# Designing a minibinder against AF_0241

The target is the S-adenosyl-L-methionine-binding protein AF_0241 from Archaeoglobus fulgidus.

Target sequence: MILKPIGVVKSPFKTQNDAPRQGRFSDAVSEIAIFDEYADGLHKIENLRHIIVLYWMDKASRDKLRVVPPGETEERGVFTTRSPSRPNPIGLCVVEILEVERNRLKVRWLDALDGSPVIDIKKYSPEIDCVNQLEGQQP

Starting binder: GPDELMTDEEKARVSELLGERMREAVEEVVAASKESEIPELEAAVRFGEIYRSVVEEVGLKSPAAQDQAGDRFVDFSQEALRLFRRLAQ

A model of the two together, with the target as the first chain:
């Protein structure tokens, strides 16, 4: 089974130090450019306000299964973290669509480096993707 | 200024560097591939590294010029991935 890039990111983040820790803390505008052969998959995307973007993070290590997260002192398994140093460095962002023009989406809240490959795009559905902290809490 | 577009010399240089280096990266990934499950993504990561390096090397400072270079990078990425698929057959 082959995993393929469907597009690339254009963003103001040129180095890792330029990228925000959390995309929600930046009002920077990025652009997702979908390759021509996948453009038909964007049909009606202008009807969505938020989407989930999966992209490949350019990070050094894919061999480690334990990390020490920022602000912590002990190792824990990478799957309990959002560390980019993991077997498959897939970034995940919920972004807001600001503008759609053909194969190009202008978005905010994306934290990907300029030039990062896009893996997939999915609809963000708060009823599915946002979970309450505890059962019985108000929605 | 911040709205200054690329000059004709900068456009030519960006296109030359992207074309040459991304083709080399395709050839390297194809040659090093031992049935990698994600060789296209490996190539695409290399393309992004090349693109960021080219923007810096050419000295593109304005956001407008960088955006134009990004448009060329998108086009070159599509063509380079098509080349990769052809060579990996």
């Amino acid at each position: 089974m082959i995993l393929k890039p469907i597009g690339v990111v254009k963003s103001p983040f040129k180095t890792q130090n330029d990228a925000p820790r959390q995309g929600r803390f930046s009002d920077a505008v990025s652009e997702i450019a979908i390759f021509d052969e996948y453009a038909d998959g964007l049909h009606k995307i202008e009807n969505l306000r938020h989407i989930i973007v999966l992209y490949w993070m350019d990070k050094a290590s894919r061999d480690k299964l334990r990390v020490v997260p920022p602000g912590e002192t002990e190792e824990r398994g990478v799957f309990t973290t959002r560390s980019p140093s993991r077997p498959n460095p897939i970034g995940l962002c919920v972004v807001e669509i600001l503008e759609v023009e053909r194969n190009r989406l202008k978005v905010r809240w994306l934290d990907a480096l300029d030039g990062s490959p896009v893996i997939d795009i999915k609809k963000y559905s708060p009823e599915i993707d946002c979970v309450n902290q505890l059962e019985g809490q108000q929605p | 200024g911040p709205d200054e577009l690329m000059t004709d010399e900068e456009k030519a240089r960006v296109s030359e560097l992207l074309g040459e280096r991304m083709r080399e990266a395709v050839e390297e990934v194809v040659a090093a591939s031992k049935e990698s499950e994600i060789p296209e993504l490996e190539a695409a990561v290399r393309f992004g590294e090349i693109y960021r390096s080219v923007v810096e090397e050419v000295g593109l400072k304005s956001p407008a010029a960088q955006d134009q270079a990004g448009d060329r990078f998108v086009d070159f990425s599509q063509e380079a991935l098509r080349l990769f698929r052809r060579l990996a057959q």

All structures and outcomes here are computed predictions, and no binding has been measured.

## The K10 patch and the approach to helix 2

Step 1 makes D71Y in binder helix 3, where D71 forms salt bridges with target K10 and R104 but lies near the like-charged target E31. The D71Y variant is predicted to bind worse, so the starting design remains the incumbent, the best so far. The tyrosine rests against the same residues and hydrogen bonds to target E31 and R104, while binder R52 loses its salt bridge to target D58. The ring's contacts probably cannot replace a negative charge between basic side chains.

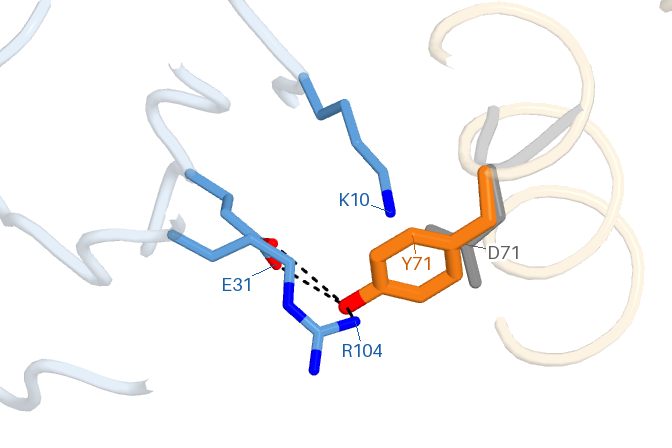
D71Y is shown with the old side chain in gray, the new one in orange, and target K10, E31 and R104 in blue. Throughout, dashed lines are the polar contacts of just the one model drawn; the description keeps to bonds found in a majority of the models.

Step 2 makes V45A in helix 2, where the valine touches target W56 and D58. Once V45A is introduced, the modelled interaction strengthens slightly, and this variant becomes the incumbent. The alanine reaches only D58, binder L41 shifts from target P117 to I119, and binder E42 gains a salt bridge to target R62. A smaller side chain may let the helix settle differently.

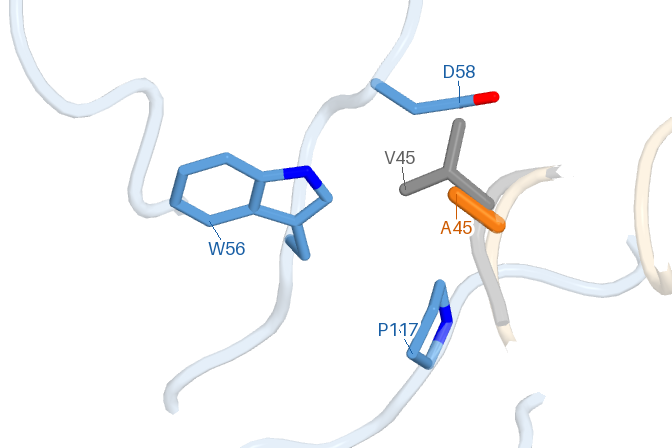
V45A is shown with target W56, D58 and P117.

Step 3 combines E37Y/E40I/A44P/R85E. Binder E37 grazes target M1, E40 lies against target K4, A44 meets target P5 and P117, and R85 pairs with the target's own E37. Given these mutations, the binder is expected to bind far worse, and they are dropped. I40 moves onto target I2 and L3 and E85 pairs with target K4, but binder I38 loses target L3 and W56. Proline may distort helix 2, although its effect cannot be separated from the others.

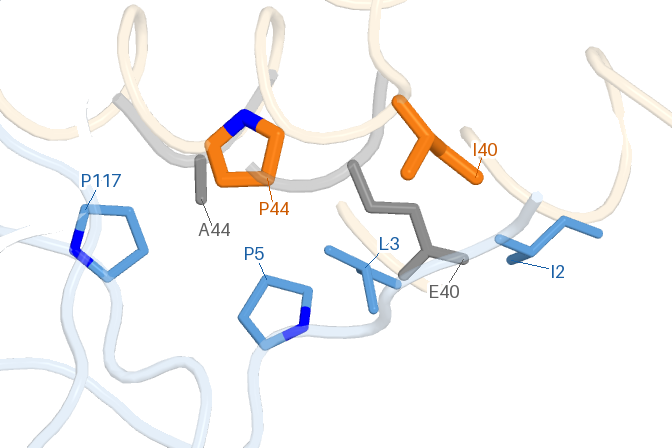
E40I/A44P is shown with target I2, L3, P5 and P117, with the old binder overlaid on the new pose.

Step 4 makes S33R in helix 1, at a serine with no lasting target contact. The S33R variant binds about equally in the prediction, and the incumbent stays. The arginine finds no stable partner either, which may explain the indifference despite some shifting contacts elsewhere.

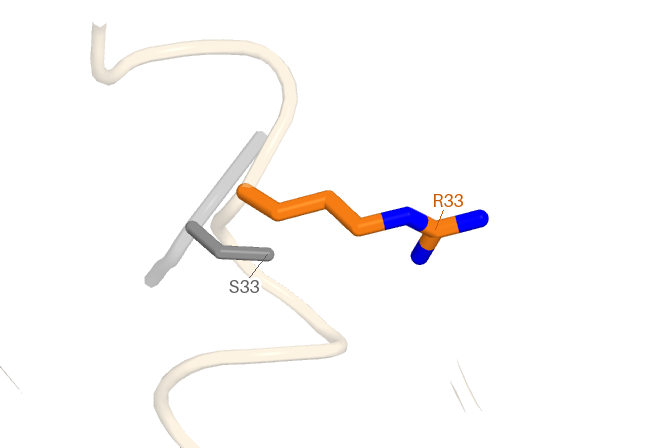
S33R is shown with no target residue near enough to draw.

## Across helices 2 and 3

Step 5 combines E49Q/Y51Q/D71Y/V74L. Binder E49 brushes target K59, while Y51 hydrogen bonds to target D114 and covers D114 and G115. D71 holds its salt bridges, and V74 sits against target K10, A33 and R104. Once these mutations are introduced, the computed interaction weakens greatly, and the incumbent stands.

Q49 gains a hydrogen bond to target D58, and L74 touches target V8 and A33. Q51 keeps the hydrogen bond without the ring's packing, and Y71 again gives up the salt bridges. D71Y probably contributes, since it is unfavorable alone.

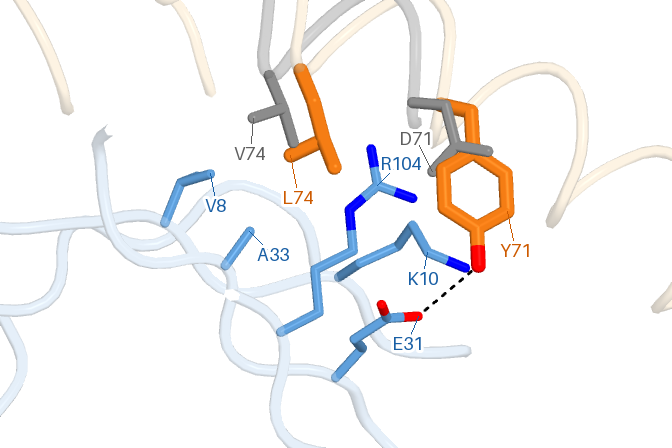
D71Y/V74L is shown with target V8, K10, E31, A33 and R104.

Step 6 combines L41N/Y51K/D67E/V74Q. Binder L41 nestles among target L3, P5, W56 and I119, and D67 holds target K10 through a salt bridge and a backbone hydrogen bond. Y51 and V74 sit as just described. If the binder receives this set, it is predicted to bind far worse, so the set is discarded. The binder cannot be placed reliably, leaving no new contacts to interpret. Putting polar groups where nonpolar surfaces met is a plausible cause.

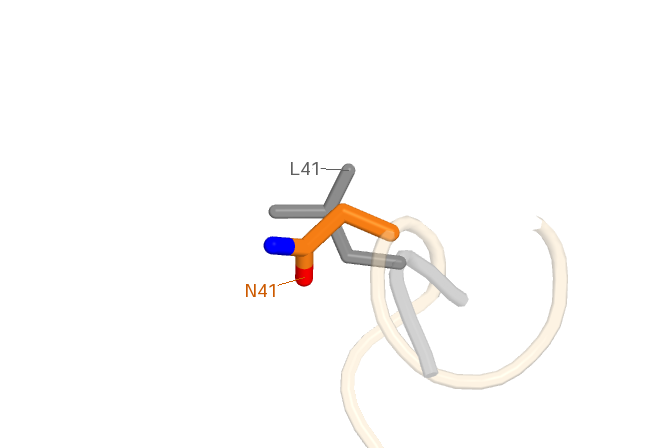
L41N is shown with the old binder overlaid on the new pose and no target residue within drawing range.

Step 7 combines E42Y/A45I/Y51N/Q78W. Binder E42 pairs with target R62, A45 touches target D58, and Y51 covers target D114 and G115. Q78 lies on target F35 and hydrogen bonds to the backbone of target D36. This variant is predicted to bind far worse and is not kept. Its position on the target is uncertain, so contacts cannot explain the result, though added bulk and lost polar pairings could both matter.

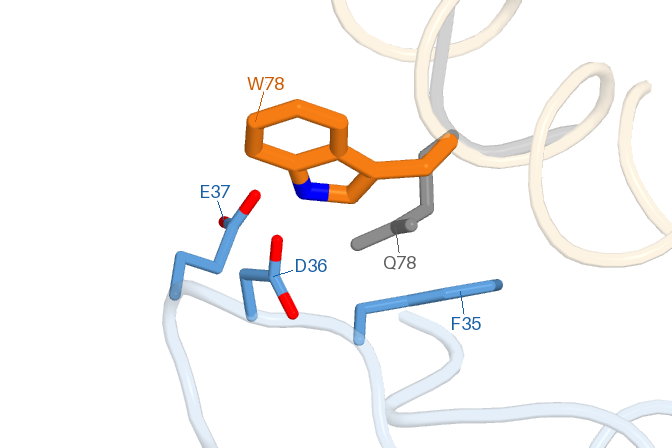
Q78W is shown with target F35, D36 and E37.

Step 8 combines K34P/I38L/A45V/F47A. Binder K34 and F47 have no persistent target contact, I38 leans on target L3 and W56, and A45 touches target D58. Once the set is introduced, the predicted interaction strengthens slightly, giving a new incumbent.

The restored V45 regains target W56, L38 only skims target L3, and binder E40, L41 and R52 pick up target P5, P117 and L113, respectively. No single mutation can take the credit. The reversal of step 2 suggests that either small side chain can serve at position 45.

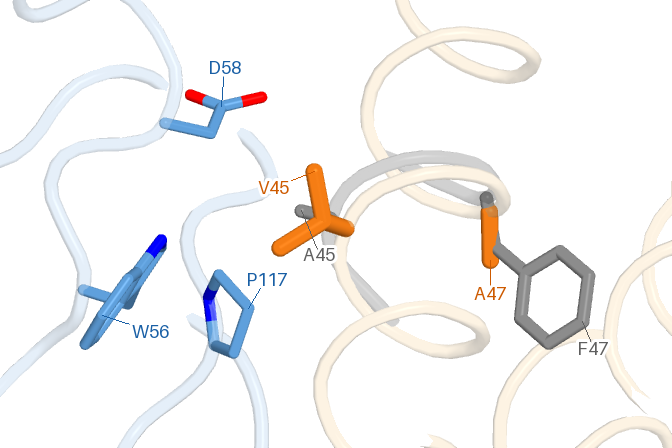
A45V/F47A is shown with target W56, D58 and P117.

Step 9 combines R52E/Q66Y/D71W/V74M. Binder R52 forms a salt bridge with target D58, touches target L113 and hydrogen bonds to the backbone of target D114. Q66 grazes target K14, D71 pairs with target K10 and R104, and V74 contacts those residues plus target V8 and A33. With these mutations, the binder is expected to bind far worse, and the incumbent is retained. No dependable arrangement emerges. Placing an acid near target D58 while removing the acid at binder position 71 probably spoils the charge match.

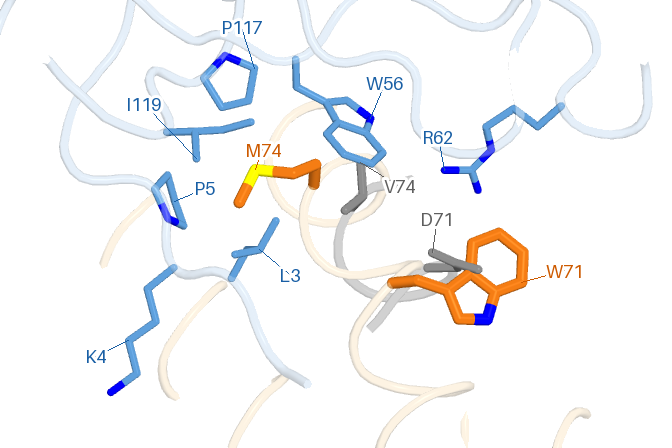
D71W/V74M is shown with target L3, K4, P5, W56, R62, P117 and I119, with the old binder overlaid on the new pose.

Step 10 makes A80M in helix 3, where the alanine has no regular partner on the target. The A80M variant is predicted to bind slightly worse and is set aside. The methionine finds no partner either, while binder L41, R52 and R82 lose contact with target P5, L113 and E37, respectively. The effect is presumably indirect.

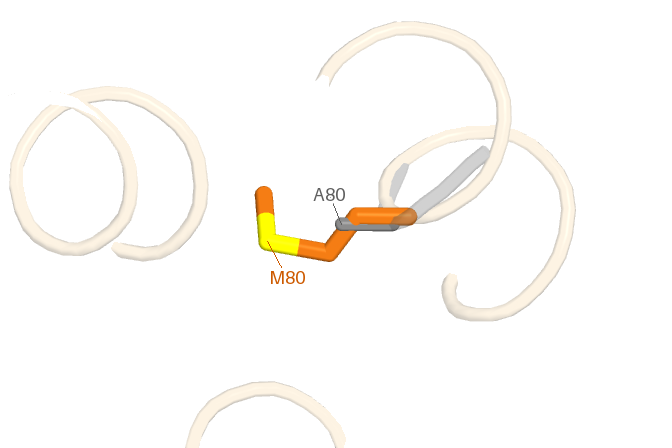
A80M is shown with no target residue close enough to include.

## The D114 site and the binder's loop

Step 11 makes R52W, replacing the arginine that links target D58, L113 and D114 and lies near the like-charged target K59. Once R52W is introduced, the modelled interaction weakens, so the arginine stays. The tryptophan keeps the backbone hydrogen bond and lies against target K14 and D114, but the salt bridge disappears and binder V45 loses target W56. A rigid, neutral ring probably fits this partly acidic site less well than a flexible, positive chain.

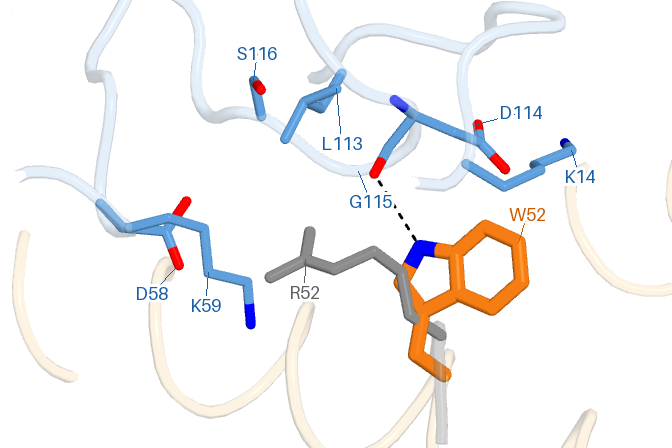
R52W is shown with target residues including K14, D58, L113 and D114.

Step 12 makes E37I in the binder's loop, where the glutamate only brushes target M1. If the binder is given E37I, it is predicted to bind far worse, and the mutation is dropped. The isoleucine makes glancing contact with target M1, I2 and L3. Elsewhere, binder D67 loses its backbone hydrogen bond with target K10, and binder R85 approaches the like-charged target K4. The local contacts do not explain so large an effect.

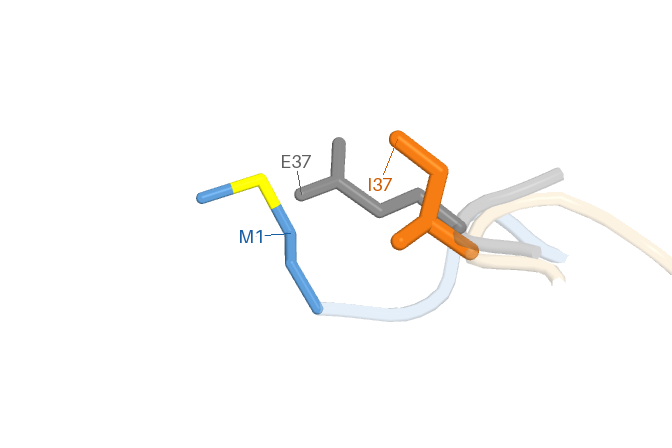
E37I is shown with target M1.

Step 13 makes R52Y, again replacing the arginine that engages target D58, L113 and D114. The R52Y variant binds far worse in the prediction, leaving the incumbent unchanged. The tyrosine offers only a hydrogen bond to target D114, and binder Y51 loses its own bond to that residue. Binder A44 and V45 also lose target P5 and W56, respectively. As with tryptophan, an aromatic ring here seems to unsettle helix 2.

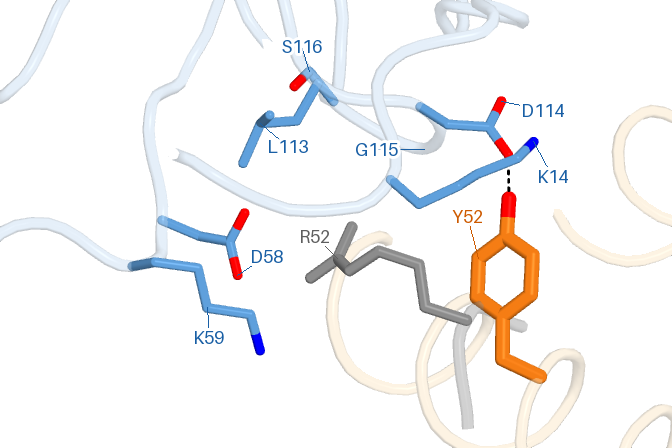
R52Y is shown with target residues including D58, K59, D114 and G115.

Step 14 makes Y51H, at the tyrosine that covers target D114 and G115 and hydrogen bonds to D114. Once Y51H is introduced, the predicted interaction persists at about the same strength, and the incumbent keeps its tyrosine. Histidine preserves the hydrogen bond, which may suffice here. Binder R52 loses its salt bridge but now rests on target D114, suggesting that this bridge alone does not explain the arginine's value.

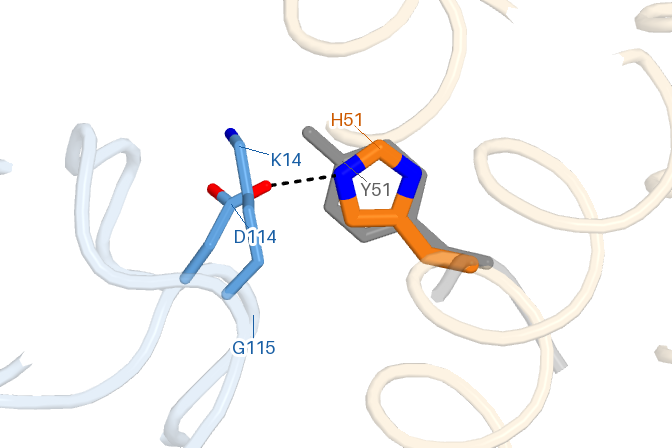
Y51H is shown with target K14, D114 and G115.

Step 15 combines S36I/A43L/A80M/F84Y, spanning the loop and helices 2 and 3 at positions without sustained target contact. Given this set, the binder is expected to bind better, and it becomes the incumbent.

None of the new side chains engages the target steadily. Binder L38 gains target I2 and S77 gains target F35, while E40 loses target P5 and L41 loses target P117. Binder R52 also moves clear of target K59. The larger side chains may adjust the binder's internal packing, but their shares are unknown. A80M, slightly unfavorable alone, is carried forward with the group.

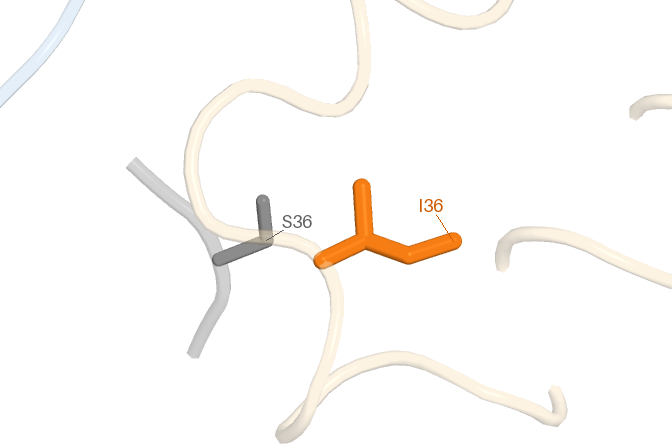
S36I is shown with no target residue near enough to appear.

## The interface as a whole

The design from step 15 is the overall best and is predicted to bind far better than the start. It carries K34P/S36I/I38L/A43L/F47A/A80M/F84Y, with position 45 back at valine.

Final binder: GPDELMTDEEKARVSELLGERMREAVEEVVAASPEIELPELELAVRAGEIYRSVVEEVGLKSPAAQDQAGDRFVDFSQEMLRLYRRLAQ

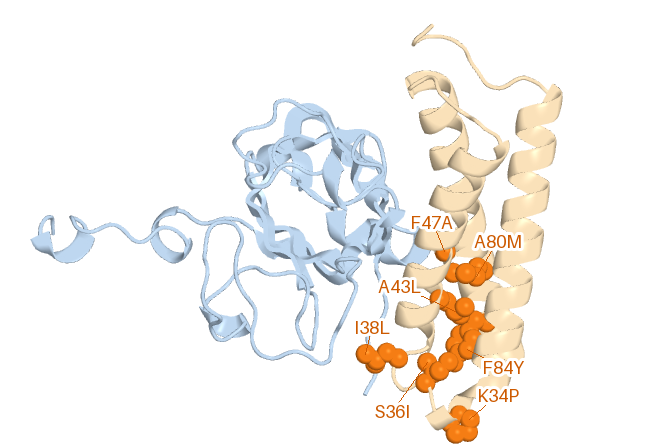
The final complex is shown with the target in pale blue, the binder in pale orange, and side chains that differ from the start as orange spheres.

The predictions favor nonpolar side chains at binder positions 38, 41, 44 and 45, covering the target's N-terminal residues, W56 and P117, with alanine or valine acceptable at 45. On helix 3, F73 and V74 cover the surface around target V8, while S77, Q78 and L81 surround target F35. These roles rest mostly on modelled contacts rather than isolated mutations.

The clearest preferences are for aspartate at binder position 71, facing target K10 and R104, and arginine at 52, facing target D58 and D114. Position 51 accepts tyrosine or histidine, both rings that hydrogen bond to target D114. Binder D67, R82 and R85 add salt bridges to target K10, D36 and E37, respectively.

The predictions disfavor aromatic replacements at binder positions 52 and 71, isoleucine at 37, and replacing several central contact residues at once. They favor preserving the contact face while varying the positions around it, where nearly all the retained mutations lie.